The starting design is a nanobody modelled against bS16, a protein of the small ribosomal subunit, from Acidobacteriota.

Target: MLSIRLARNGAKKRPFYHIVVSENDRIPTGRAIEILGFVNPIATNGETVRIDGEKAKAWIAKGAQPSKTVLELFKKNAIL

Starting nanobody: QVQLQESGGGLVQPGGSLRLSCAASGSIISVLSTGWYRQTPGNQRELVATIYEGDITFYADSLKGRFTISRENAENTVYLQMNSLKPEDTAIYYCKYNPEDDGGRMTGYWGQGTQVTVSS

No binding was measured: every structure and outcome here is a computer prediction. Residues are numbered sequentially along each chain, not by an antibody scheme.

The nanobody sits against two target helices and the loop between them. From CDR2, Tyr52, Ile56 and Phe58 cover a largely nonpolar patch that includes the target's Ile60, Ala61, Pro66, Leu71 and Leu80, with framework Leu47 at its edge. CDR1 and CDR3 meet the target's Gln65 and Lys68: Ser33 hydrogen-bonds to the first, and Glu100 forms a salt bridge with the second.

The first mutant, G104E, changes a CDR3 glycine that only grazes the target's Asp25. The replacement is predicted to be neutral. The glutamate finds no lasting partner, and although the binder's Leu47 and Arg105 pick up contacts with the target's Ile60 and Asp25, the starting sequence remains the working design.

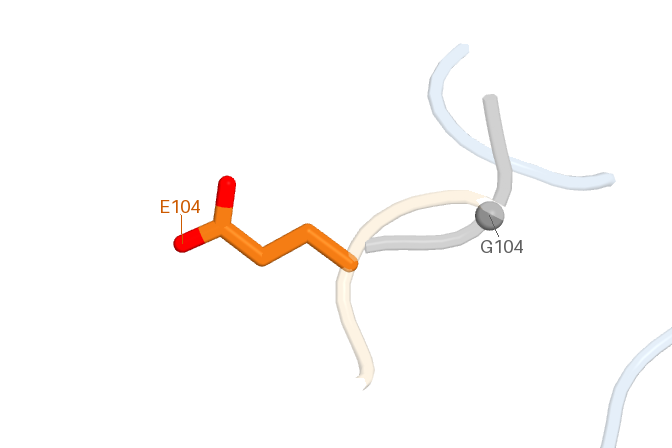
G104E, with the old binder laid onto the new pose and no target residue near enough to draw; close-ups show old side chains in gray, new ones in orange and target residues in blue. These views use one predicted model apiece and draw its polar contacts as dashes; the text goes by what most predictions agree on, which may be fewer bonds.

I56R replaces an isoleucine lying against the target's Lys75 and Leu80. This mutant is predicted to bind far worse, and it has no reliable docked structure. Arginine probably offers Leu80 a poorer nonpolar partner while bringing positive charge close to Lys75.

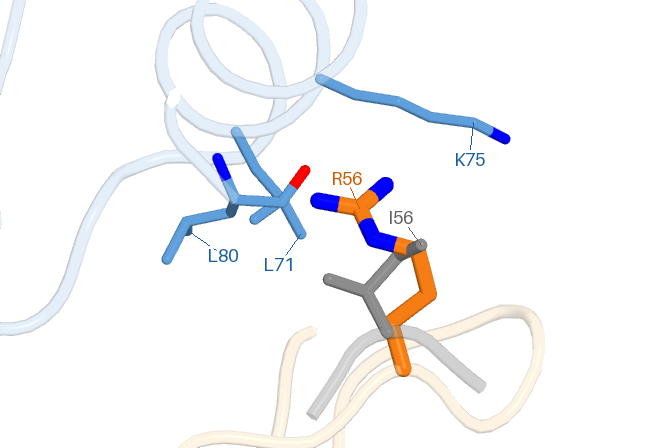
I56R with the target's Leu71, Lys75 and Leu80.

Next, S33N alters the serine bonded to the target's Gln65, and Y52R removes the ring resting on its Pro66, Leu71 and Leu80. The pair is computed to be highly unfavorable, leaving the binder's placement uncertain. A charge in that nonpolar patch is a plausible cause, but the asparagine could also contribute.

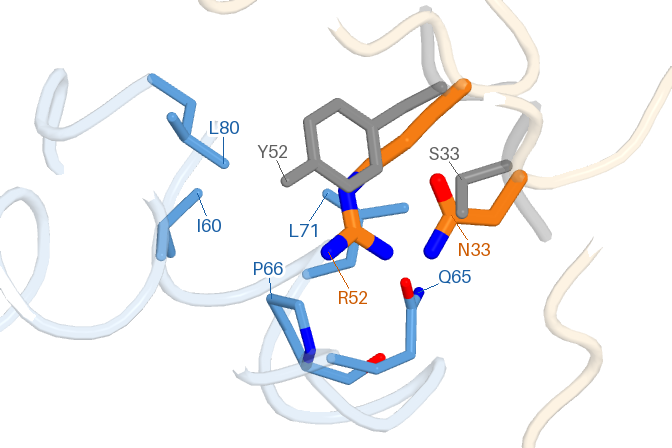
Y52R and S33N, laid onto the earlier pose, with the target's Ile60, Gln65, Pro66, Leu71 and Leu80.

I28T changes a CDR1 residue with no steady contact, while I56V shortens the side chain touching the target's Lys75 and Leu80. Together they are predicted to be beneficial, and both enter the working design. Val56 keeps the same partners, Thr28 has none, and the binder's Leu32 loses touch with the target's Gln65. A smaller nonpolar residue seems sufficient at 56, but the contacts do not explain the gain.

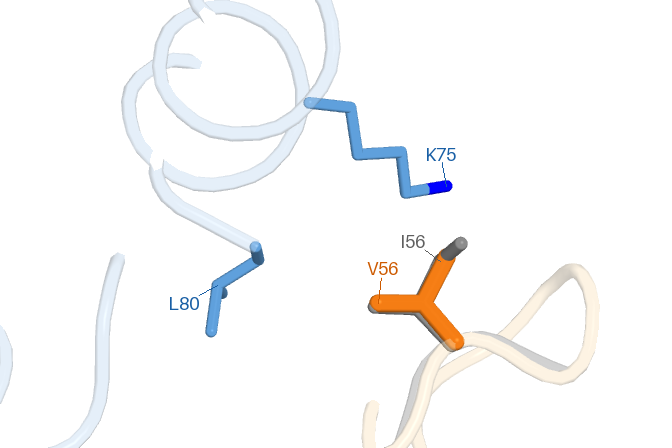
I56V with the target's Lys75 and Leu80.

Y52R returns, now with F58Y. Tyr52 touches the target's Pro66, Leu71 and Leu80, and Phe58 spans its Lys57, Ile60, Ala61 and Leu80. Binding is predicted to be much worse, with no convincing pose. Arg52 is common to two such losses, which points toward it without isolating it.

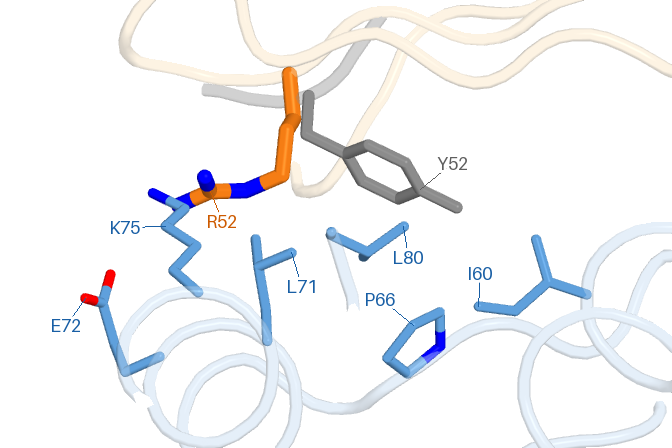
Y52R, laid onto the earlier pose, with the target's Ile60, Pro66, Leu71, Glu72, Lys75 and Leu80.

In CDR3, R105F replaces an arginine that just brushes the target's Asn24. The change is computed to be unfavorable. Phe105 reaches the target's Ile27 and Pro28, and the binder's Leu47 gains Ile60, while its Glu53 loses Leu71. The ring may pull the loop into a less suitable position; new nonpolar contacts do not guarantee an improvement.

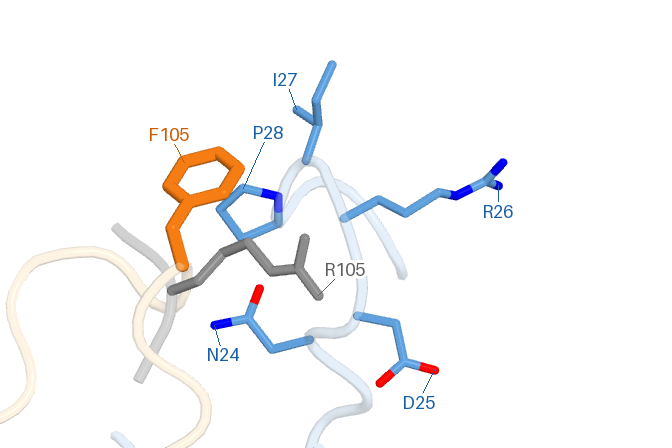
R105F with the target's Asn24, Asp25, Arg26, Ile27 and Pro28.

N98L swaps out an asparagine that both touches and hydrogen-bonds to the target's Gln65. It is predicted to be deleterious. Leucine still touches Gln65 but cannot make the side-chain hydrogen bond, the likely cost. The binder's Glu53 again loses Leu71.

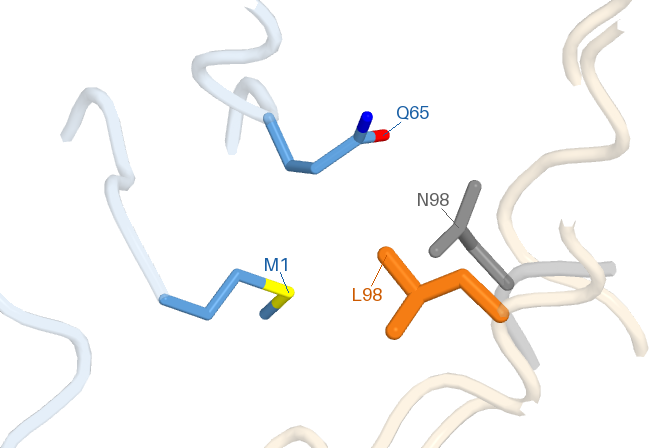
N98L with the target's Met1 and Gln65.

Next door, P99Q changes a proline with no stable target contact. The mutant is predicted to bind far better and becomes the working design. Gln99 has no partner either, but the interface shifts. The binder's Ser30 hydrogen-bonds to the target's Lys68, Leu32 regains Gln65, and Asn98 reaches Met1. Its Glu53 moves away from the target's Leu71 and the like-charged Glu72, and Glu100 gives up its salt bridge. Removing proline's backbone constraint may let CDR3 settle more comfortably.

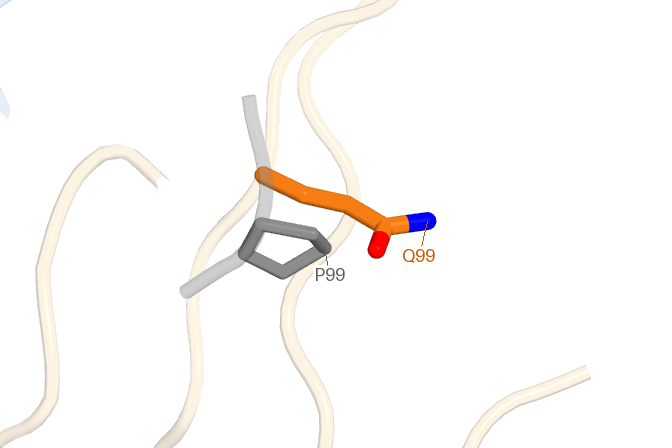
P99Q, with no target residue near enough to draw.

Q99E puts a charge at that noncontacting position, and R105H replaces an arginine now lying against the target's Arg26. The combination is computed to make little difference and is set aside. Glu99 stays off the target, His105 skims its Asp25, and the binder's Glu100 gains a backbone hydrogen bond with Lys68. Position 99 apparently need not be glutamine.

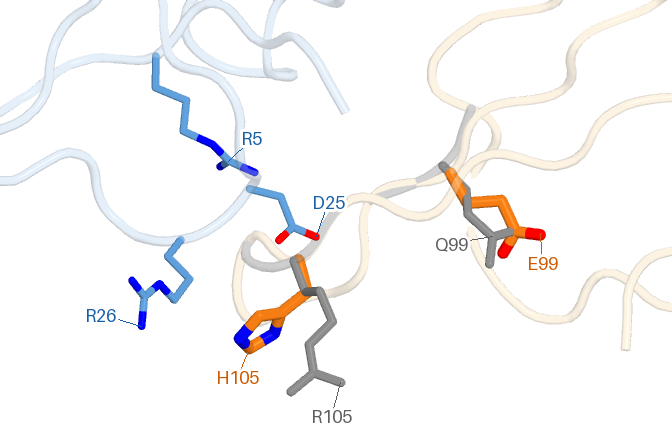
R105H and Q99E with the target's Arg5, Asp25 and Arg26.

S30G removes the hydroxyl that bonds to the target's Lys68. The predicted effect is neutral, so the serine stays. Gly30 makes only glancing contact with the lysine, suggesting that this hydrogen bond is worth little.

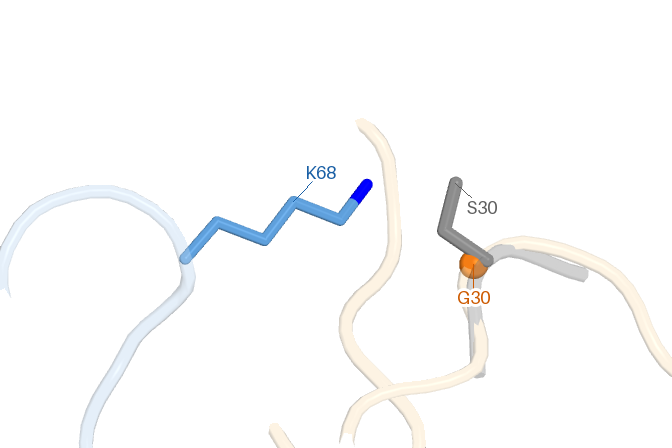
S30G with the target's Lys68.

Another mutant combines S30G with L32G, also stripping the leucine that touches the target's Gln65 and Lys68. It is predicted to bind about as well as the working design, which is retained. Neither glycine holds a contact, but the binder's Glu53 forms a salt bridge with Lys68 that may compensate.

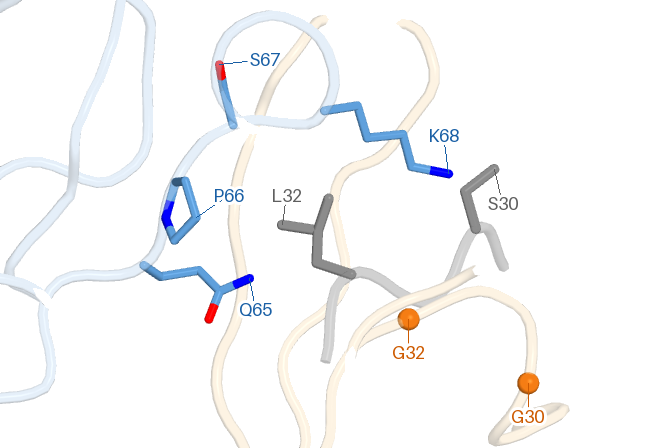
L32G and S30G with the target's Gln65, Pro66, Ser67 and Lys68.

V31Y enlarges a CDR1 residue with no steady partner, and V56P changes the valine against the target's Lys75 and Leu80. This pair is computed to be favorable, and both are carried forward. Pro56 keeps those contacts, while Tyr31 makes none. The binder's Glu53 gains a salt bridge with Lys75, though it also comes near the target's Glu72 again. Proline may stiffen CDR2 in a useful shape, but the two replacements cannot be separated.

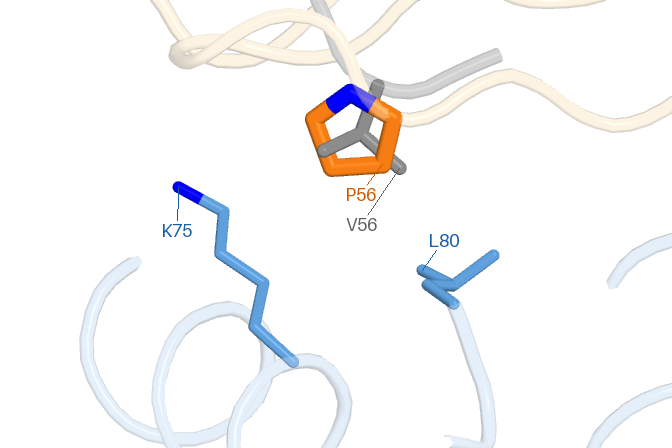
V56P with the target's Lys75 and Leu80.

L32P replaces the leucine touching the target's Gln65 and Lys68, while Y52G deletes the ring over Pro66, Leu71 and Leu80. The result is predicted to be strongly deleterious, and no dependable complex emerges. Since the Leu32 side chain was dispensable earlier, the missing ring is the likelier cause, although proline could also distort CDR1.

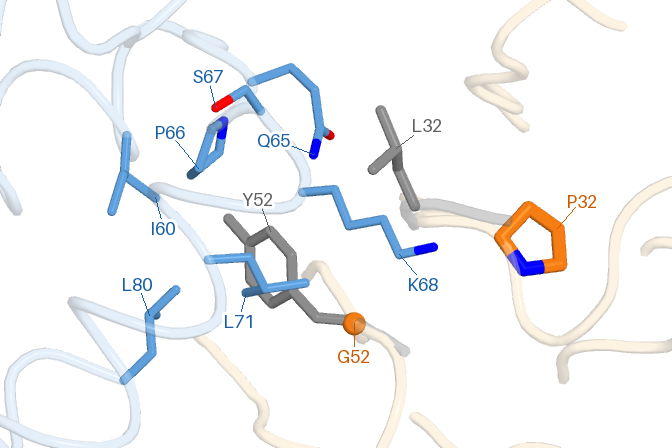
Y52G and L32P, laid onto the earlier pose, with the target's Ile60, Gln65, Pro66, Ser67, Lys68, Leu71 and Leu80.

F58Q trades the ring covering the target's Lys57, Ile60, Ala61 and Leu80 for a polar side chain. With it comes G104P, at a glycine whose backbone now hydrogen-bonds to the target's Arg5. This mutant is predicted to bind much worse and cannot be placed with confidence. Either lost nonpolar contact or a constrained CDR3 backbone could be responsible.

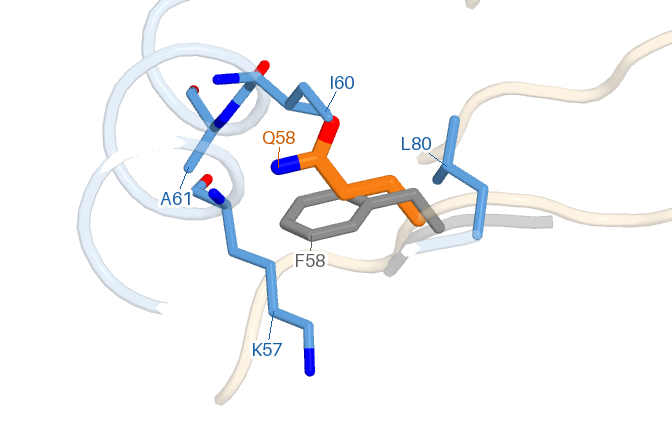
F58Q, laid onto the earlier pose, with the target's Lys57, Ile60, Ala61 and Leu80.

S30T changes a serine now only brushing the target's Lys68, and F58Y adds a hydroxyl to the ring at Lys57, Ile60, Ala61 and Leu80. Their effect is computed to be negligible, and neither is kept. Thr30 still brushes Lys68, and Tyr58 holds Ile60 and Ala61 while losing the other two. Tyrosine thus looks acceptable here, strengthening the case against Arg52 in the earlier pairing.

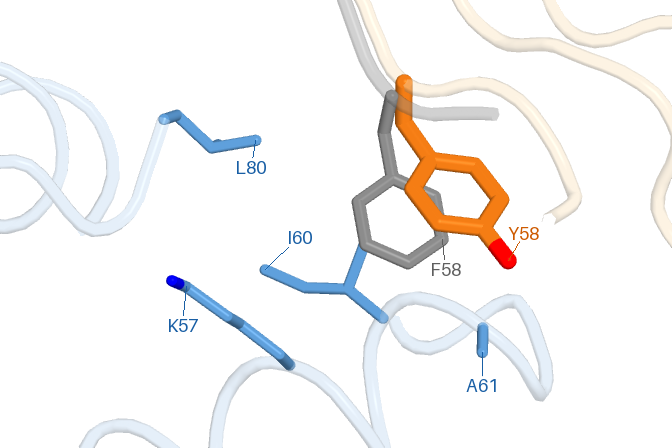
F58Y with the target's Lys57, Ile60, Ala61 and Leu80.

E53S removes the glutamate that bridges to the target's Lys75 and sits near its Glu72, while R105H replaces an arginine lightly touching the target's Arg5 and Asp25. The mutant is predicted to be neutral, leaving the working design unchanged. Ser53 preserves a backbone hydrogen bond with Lys75, and His105 touches and hydrogen-bonds to the target's Arg26. Losing an attraction and a repulsion together at 53 may roughly cancel out.

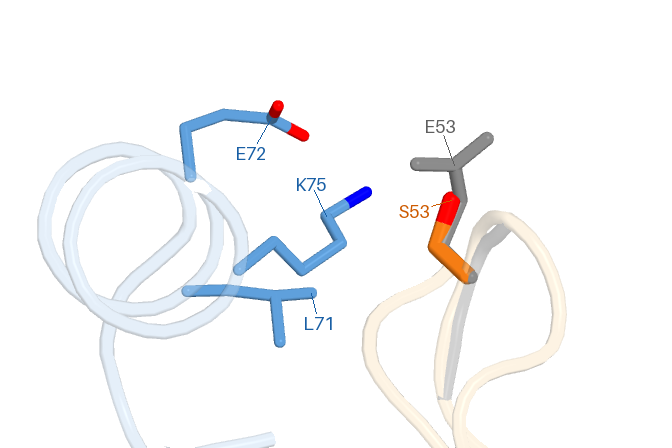
E53S with the target's Leu71, Glu72 and Lys75.

Y52V shrinks the side chain on the target's Pro66, Leu71 and Leu80, and E100Q neutralizes a glutamate that touches Lys68 and hydrogen-bonds to its backbone. The pair is computed to be very unfavorable, with no trustworthy pose. Glutamine could in principle still form a hydrogen bond, so valine's short reach is the more likely problem, though neither was tried alone.

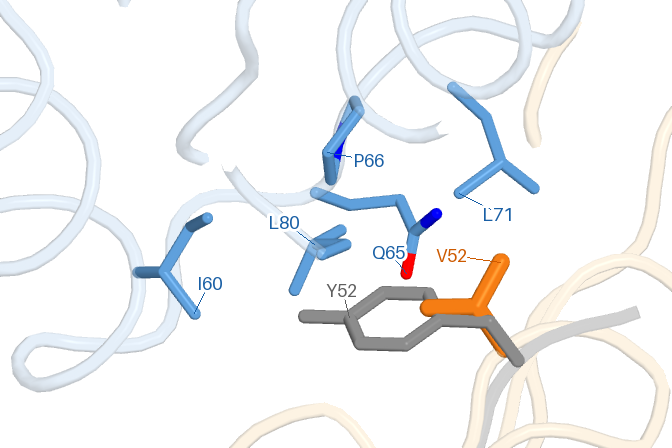
Y52V, laid onto the earlier pose, with the target's Ile60, Gln65, Pro66, Leu71 and Leu80.

The best design overall carries I28T, V31Y, I56P and P99Q. It is predicted to bind far better than the start, with a confidently modelled interface.

Final nanobody: QVQLQESGGGLVQPGGSLRLSCAASGSTISYLSTGWYRQTPGNQRELVATIYEGDPTFYADSLKGRFTISRENAENTVYLQMNSLKPEDTAIYYCKYNQEDDGGRMTGYWGQGTQVTVSS

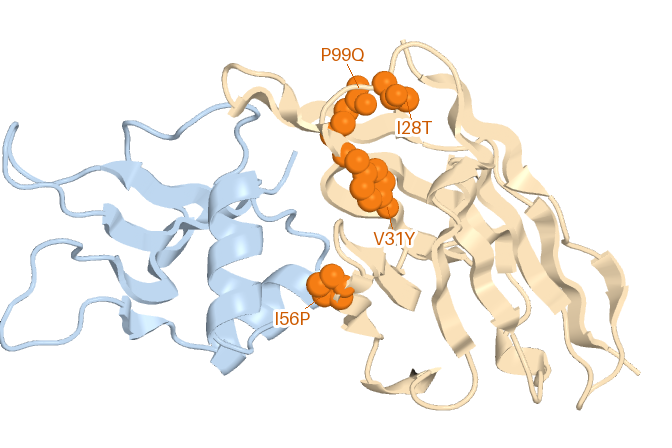
The final complex, with the target in pale blue, the binder in pale orange and side chains that differ from the start as orange spheres.

For this target, the predictions favor a binder that covers the nonpolar patch with CDR2. That means tyrosine at 52 over the target's Pro66, Leu71 and Leu80, an aromatic ring at 58 over Ile60 and Ala61, and a compact nonpolar residue such as valine or proline at 56 beside Lys75. Arginine at 56 is strongly disfavored, as is every mutant lacking Tyr52, though those always carried a second replacement.

Around that patch, the predictions favor a hydrogen-bonding side chain at binder position 98 for the target's Gln65, and glutamine or glutamate rather than proline at 99. The final model also has the binder's Ser33 bonded to Gln65, Glu100 at Lys68, Gly104 at Arg5 and Met106 against Met1, Ser3, Arg5, Gln65 and Ser67, though their individual contributions to it remain unsettled. Binder positions 30, 32 and 53 look more forgiving, and 105 accepts arginine or histidine, while phenylalanine there is best avoided.